The target is a PAS domain-containing sensor histidine kinase from Methylococcaceae.

Target sequence: MKMESQEGIWVTDTDWVIFKVNQAFTHITGFSTAEALGQTPNLLRSERHDQGFYAALWHNVNTTGAWQGEIWNRRKNGEDYPAWTSITAVYGDDGAVIYYVGMQSDISQQKTAAAPIEQGLS

Starting minibinder: MTKAEFIRELFSSVFKKIRSGEIRNSDDLLRYIEESVDDYFERNIYGEDGEEVDEQKASLKEIFADLLGLNLEDILEKYKKKRKKQ

In silico complex, binder last:
């Protein structure tokens, strides 16, 4: 991971409602804190994944407490971007989920730099 | 260890320390968060020293402090009552 990239963080309650984001989230996504609060992470949904992809993701988080992988998100300006994403459930002292935390790294620059074959062969 | 895994582990550790009485107030909590985040980056983030790393640490410390601080007094009161009854 490059030194200049930061991870965007969102935190939700147990209903998946965002109540906290960091500055990197606002820079990566283009949504202000005020625009993101009260939404769900579906705010970032792109058309690149079908309903089955999201259903499987939520199932894994609800059953194992975590999910990790590449998600194509959409910024406020409409641009799709690939993000390496980690989503984890956070448990309280009684073992119940109290928050969901998502962390994402915008890997669009890495993909441009790391995929010269696709650009060079054409 | 990913940062998301670290967040989950830190919450578990904070609750353990509140139960034991090692964390008794906001100052104890903040000190523990600071030490834990610094240790995480020292052990897990190689070759990425400098101001960007410091901003990442600060961002994570702030998020932890906000998340744990929202419920800290309720949690402390809960375990204060348990220890009193014991």
């Amino acid at each position: 991971m490059k030194m200049e990239s930061q991870e965007g963080i969102w935190v939700t309650d147990t209903d998946w409602v965002i109540f906290k984001v960091n500055q990197a989230f606002t820079h990566i996504t283009g949504f202000s804190t005020a625009e993101a609060l009260g939404q769900t992470p579906n705010l970032l949904r792109s058309e690149r994944h079908d309903q089955g992809f999201y259903a499987a993701l939520w199932h894994n988080v609800n059953t194992t407490g975590a999910w990790q992988g590449e998600i194509w998100n959409r910024r406020k300006n409409g641009e799709d971007y690939p993000a390496w994403t980690s989503i984890t459930a956070v448990y309280g002292d009684d073992g119940a989920v109290i928050y969901y935390v998502g962390m994402q790294s915008d890997i669009s620059q890495q993909k441009t730099a790391a995929a010269p074959i696709e650009q060079g062969l054409s | 260890m990913t940062k998301a895994e670290f967040i989950r582990e830190l919450f578990s550790s904070v609750f353990k320390k509140i139960r034991s009485g090692e964390i008794r107030n906001s100052d104890d909590l903040l000190r523990y968060i600071e030490e834990s985040v610094d240790d995480y980056f020292e052990r897990n983030i190689y070759g990425e020293d400098g101001e960007e790393v410091d901003e990442q640490k600060a961002s994570l410390k702030e998020i932890f402090a906000d998340l744990l601080g929202l419920n800290l007094e309720d949690i402390l009161e809960k375990y204060k009552k348990k220890r009193k009854k014991q």

All structures and binding effects described here are computed predictions, and nothing has been measured.

Problem: What does p.Lys3Arg/p.Leu67Lys, in binder helices 1 and 3, do to the starting design?

Solution: It ranks far worse, so the starting design remains the parent, the best so far. Lys3 forms a salt bridge with target Glu7, and Leu67 nestles against target Val11, Phe19 and Tyr99. The variant has no reliable pose. A charge on that hydrophobic patch is a plausible cause, though this step cannot separate the substitutions.

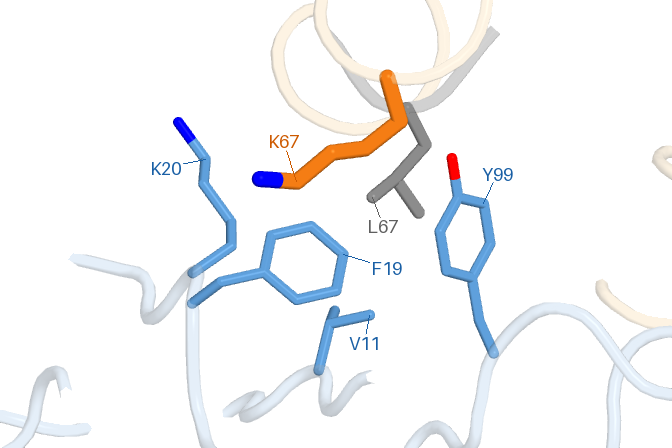
The p.Leu67Lys variant laid onto the earlier pose, with the old side chain gray, the new one orange, and target Val11, Phe19, Lys20 and Tyr99 blue. These views use one predicted model apiece and draw its polar contacts as dashes; the discussion ignores those that don't recur across predictions.

Problem: How does p.Leu70Arg, in helix 3, compare?

Solution: It is predicted to improve binding greatly and becomes the parent. Leu70 only grazes target Phe19 and Tyr99, whereas arginine rests against Phe19. Its long, cationic side chain may suit the aromatic ring, outweighing the lost hydrogen bond from binder Asn71 to target Tyr99.

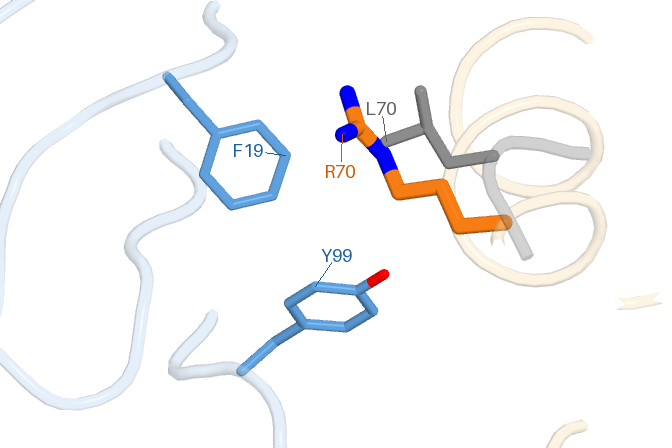
p.Leu70Arg with target Phe19 and Tyr99.

Problem: What follows from p.Gln56Arg/p.Ile75Leu, both in helix 3?

Solution: The ranking is essentially unchanged, and the parent stays. Position 56 merely brushes target Gln6 with either side chain. Leu75 sits more snugly against target Asp93 than isoleucine does, without a net benefit.

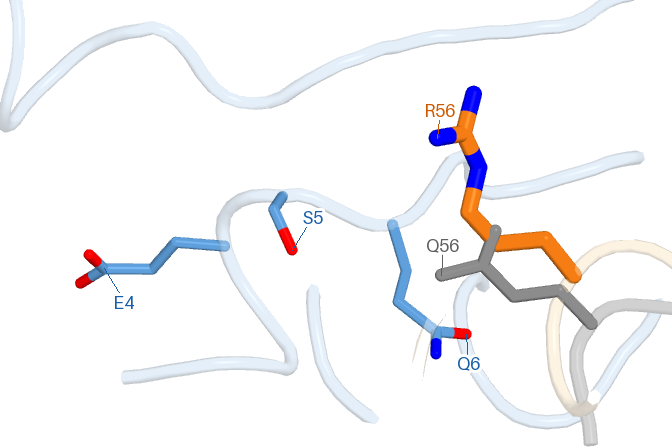
p.Gln56Arg with target Glu4, Ser5 and Gln6.

Problem: What happens with p.Leu67Gly in helix 3?

Solution: Predicted binding is far weaker, and the substitution is dropped. Glycine keeps the backbone hydrogen bond to target Tyr99 but loses the packing on Val11, Phe19 and Tyr99, while contacts shift elsewhere. Like lysine, it offers no compact hydrophobic group for this patch, and it may also loosen the helix.

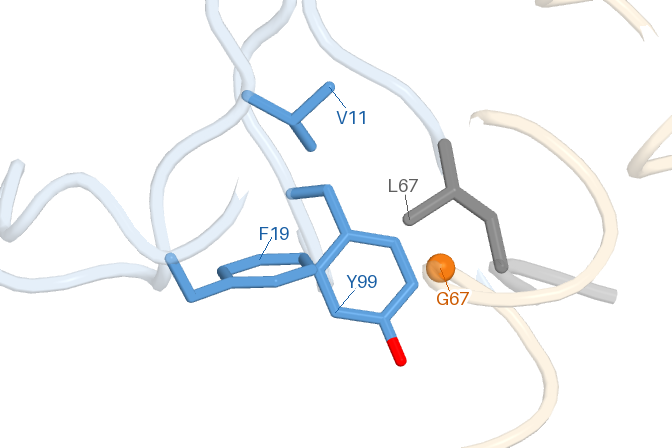
p.Leu67Gly with target Val11, Phe19 and Tyr99.

Problem: Where does p.Lys3Gly/p.Ile63Tyr, in helices 1 and 3, rank?

Solution: It ranks far below the parent and is discarded. In the parent, Lys3 contacts target Glu7 and Met103, and Ile63 lies against target Ile9 and Lys20. The variant cannot be placed with confidence. The missing charge, crowding by tyrosine, or both could be responsible.

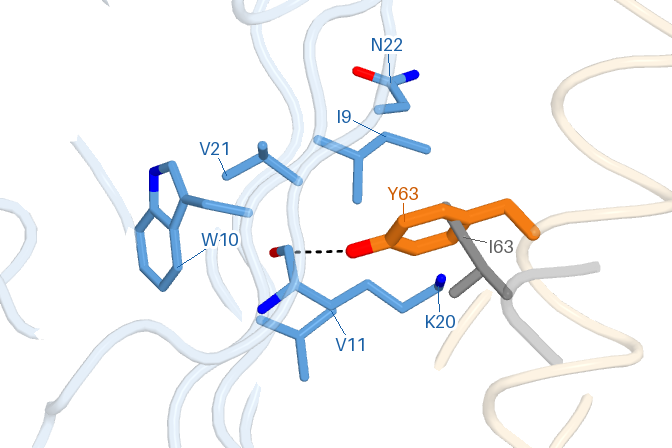
p.Ile63Tyr with target Ile9, Val11, Lys20 and Asn22.

Problem: How does p.Lys3Val/p.Ser59Gly fare in the same helices?

Solution: It is inferior by the score, so the parent stands. Val3 still touches target Met103 but cannot pair with Glu7, and Gly59 gives up serine's light contact with target Asn22. The salt bridge looks the larger loss, although glycine may also destabilize helix 3.

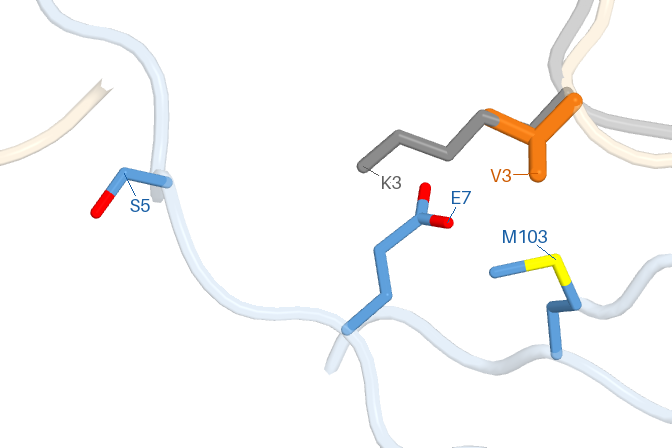
p.Lys3Val with target Ser5, Glu7 and Met103.

Problem: What is the effect of p.Glu62Tyr in helix 3?

Solution: It is predicted to impair binding and is not kept. Glu62 forms a salt bridge with target Lys20, which the neutral tyrosine only skims. Binder Lys3 also loses its packing against target Glu7.

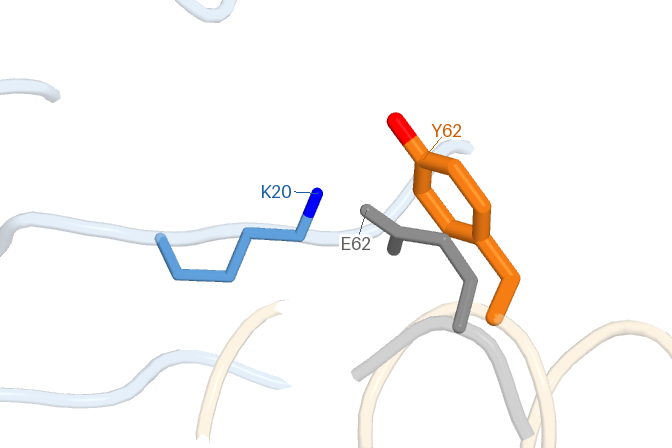
p.Glu62Tyr with target Lys20.

Problem: And p.Val53Tyr/p.Glu62Lys, both in helix 3?

Solution: This pair ranks worse and is set aside. Neither side chain at position 53 makes lasting target contact. Lys62 replaces the acidic partner of target Lys20 with a like charge and loses contact, making it the likelier cause.

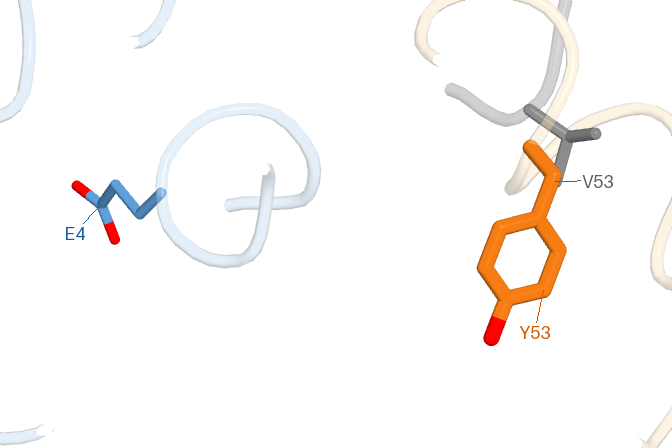
p.Val53Tyr with target Glu4.

Problem: What does p.Phe15Met do in helix 1?

Solution: The variant is predicted to bind far more weakly, leaving the parent in place. Phe15 lies against the target loop at Gly92 and Asp93, while methionine hardly reaches Asp93. A broad, rigid ring probably covers this loop better than a flexible chain.

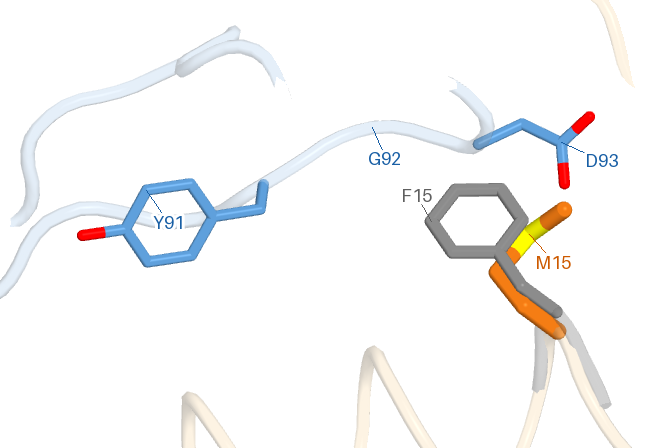
p.Phe15Met with target Tyr91, Gly92 and Asp93.

Problem: How does p.Glu62Ser, in helix 3, compare?

Solution: It ranks worse and is dropped. Short, neutral serine loses the salt bridge to target Lys20 and finds no steady replacement. With tyrosine and lysine, this suggests that negative charge is what counts here.

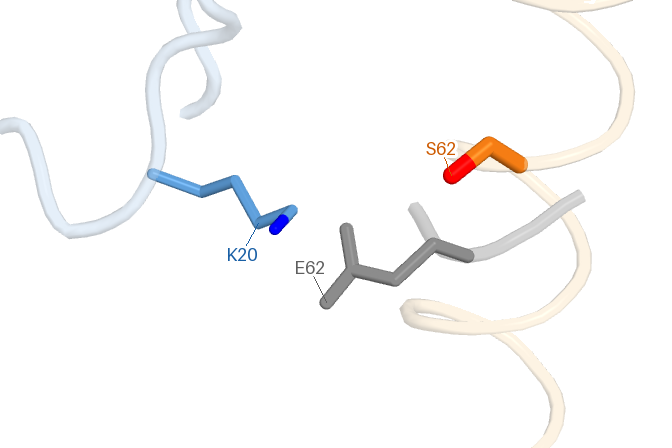
p.Glu62Ser with target Lys20.

Problem: What comes of p.Tyr46Trp, in a binder loop?

Solution: Predicted binding is about the same, and the parent is retained. Neither ring engages the target consistently. Binder Ile63 loses its packing on target Lys20, with little apparent cost.

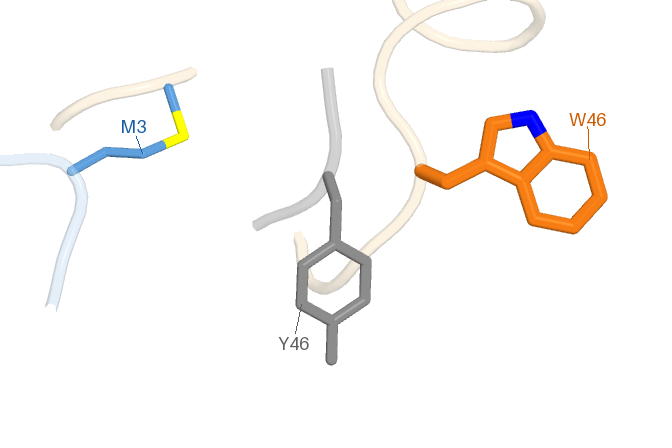
p.Tyr46Trp with target Met3.

Problem: Where does p.Lys3Ala/p.Arg70Leu, in helices 1 and 3, stand?

Solution: It is far inferior by the score and is not carried forward. Ala3 keeps contact with target Met103 but loses Glu7, while Leu70 again only grazes target Phe19 and Tyr99. The salt bridge from binder Glu62 to target Lys20 also disappears, and new contacts with target Ser5 and Asn22 do not compensate. Step 2 suggests that losing Arg70 explains at least part of the drop.

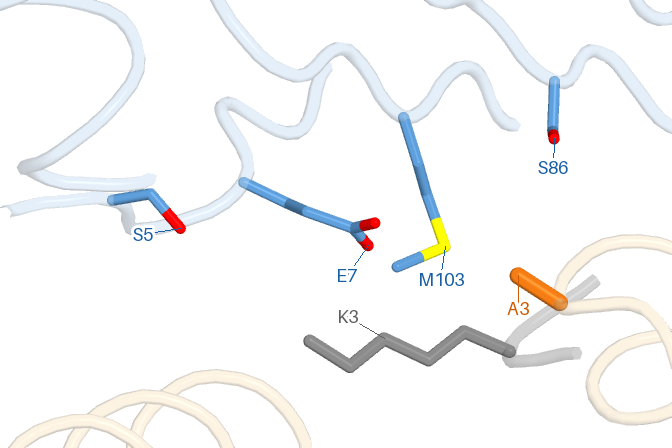
p.Lys3Ala with target Ser5, Glu7, Ser86 and Met103.

Problem: What does p.Glu52Arg/p.Glu62Lys do in helix 3?

Solution: The pair is predicted to impair binding, so the parent stays. Arg52 removes a like charge near target Glu4 and hydrogen-bonds to Ser5, but Lys62 forfeits the salt bridge to target Lys20. That loss probably dominates, leaving the value of Arg52 alone unknown.

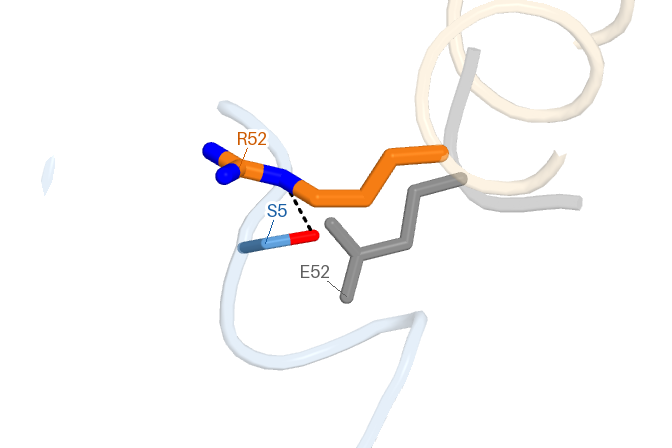
p.Glu52Arg with target Ser5, the old binder laid onto the new pose.

Problem: How does p.Glu48Leu/p.Asn71Gln, in a binder loop and helix 3, fare?

Solution: It ranks better, and both substitutions enter the parent. Neither original residue holds a steady target contact. Leu48 just brushes target Met1, while the longer amide of Gln71 lies against target Ile98 and hydrogen-bonds to Tyr99. Binder Ile75 also settles against target Asp93. Glutamine's reach is the likelier explanation, but it is not tested alone.

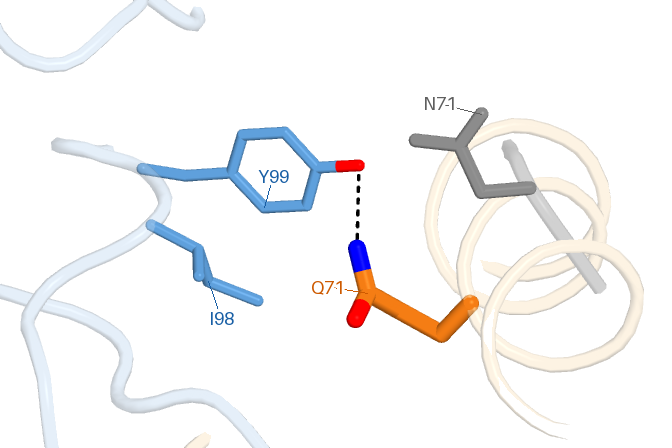
p.Asn71Gln with target Ile98 and Tyr99, the old binder laid onto the new pose.

Problem: What follows from p.Ala4Ser/p.Leu60Tyr, in helices 1 and 3?

Solution: This variant is predicted to bind more tightly and becomes the parent. Ser4 keeps alanine's packing on target Thr88 and adds hydrogen bonds to Ser86 and Thr88. Where Leu60 scarcely meets target Ile9, tyrosine covers Glu7, Ile9 and Met103 and hydrogen-bonds to Glu7. Both hydroxyls find polar partners, so either substitution or both may help.

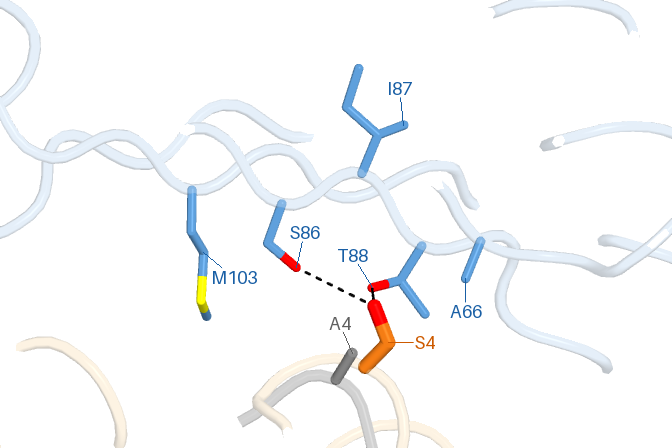
p.Ala4Ser with target Ser86, Thr88 and Met103.

Problem: What is the effect of p.Phe11Met in helix 1?

Solution: It ranks far worse and is discarded. Phe11 spans target Val90, Ile98 and Tyr99, but methionine retains only Val90. Hydrogen bonds from binder Glu52 and Glu55 to target Ser5 and Gln6 also vanish. The ring seems to fill this hydrophobic site and may steady the whole pose.

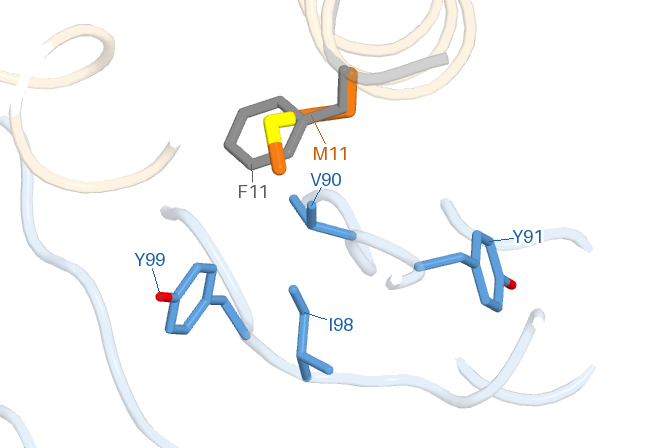
p.Phe11Met with target Val90, Tyr91, Ile98 and Tyr99.

Problem: What happens with p.Glu35Ala/p.Gly50Pro, in helices 2 and 3?

Solution: The ranking is level with the parent, which is kept. Neither position has steady target contact before or after, consistent with the lack of effect.

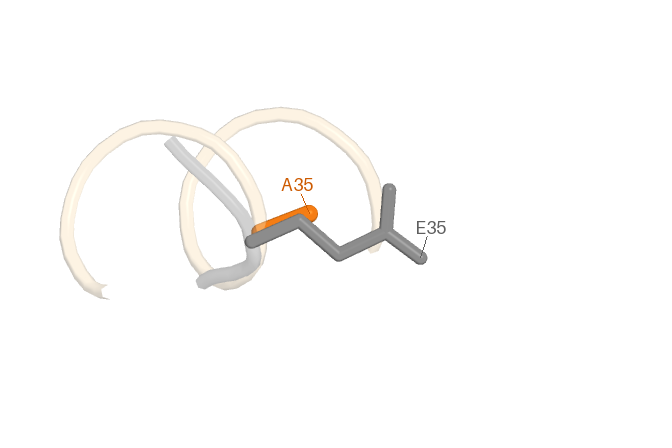
p.Glu35Ala, with no target residue close enough to draw.

The best design overall comes from step 15 and carries p.Ala4Ser/p.Glu48Leu/p.Leu60Tyr/p.Leu70Arg/p.Asn71Gln. It ranks far better than the start, and its interface is predicted with confidence.

Final sequence: MTKSEFIRELFSSVFKKIRSGEIRNSDDLLRYIEESVDDYFERNIYGLDGEEVDEQKASYKEIFADLLGRQLEDILEKYKKKRKKQ

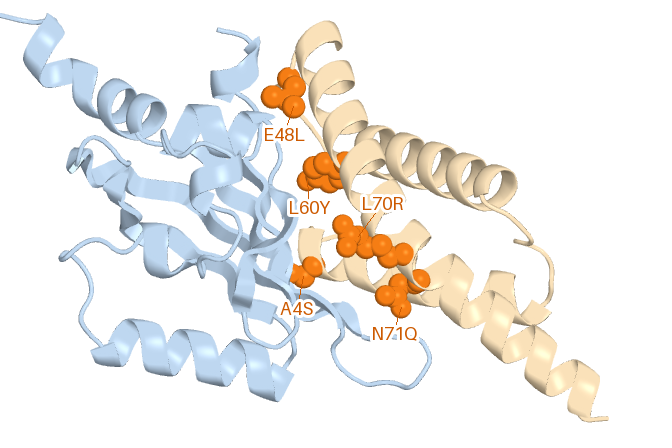
The final complex, with the target pale blue, the binder pale orange, and side chains that differ from the start as orange spheres.

The predictions favor a binder that lays helices 1 and 3 across the target's strands. Three large hydrophobic side chains carry the interface: Leu67 on target Val11, Phe19 and Tyr99, Phe11 on target Val90, Ile98 and Tyr99, and Phe15 on the target's Gly92–Asp93 loop. Beside them, Arg70 is clearly preferred to leucine against target Phe19.

Favored too, though only tested in pairs, are a small hydroxyl at position 4 for target Ser86 and Thr88, tyrosine at 60 for target Glu7, Ile9 and Met103, and glutamine at 71 for target Ile98 and Tyr99. Lys3 opposite target Glu7 and Ile63 against target Ile9 look worth keeping, although neither is changed alone. Glutamate at 62 outranks every replacement tried, even though binder Asp66 is the salt-bridge partner of target Lys20 in the final model.

The predictions argue against methionine in place of either phenylalanine, against glycine and probably a charge at 67, and against removing the acid at 62. Substitutions away from the interface, as at 35, 46 and 50, offer no predicted gain.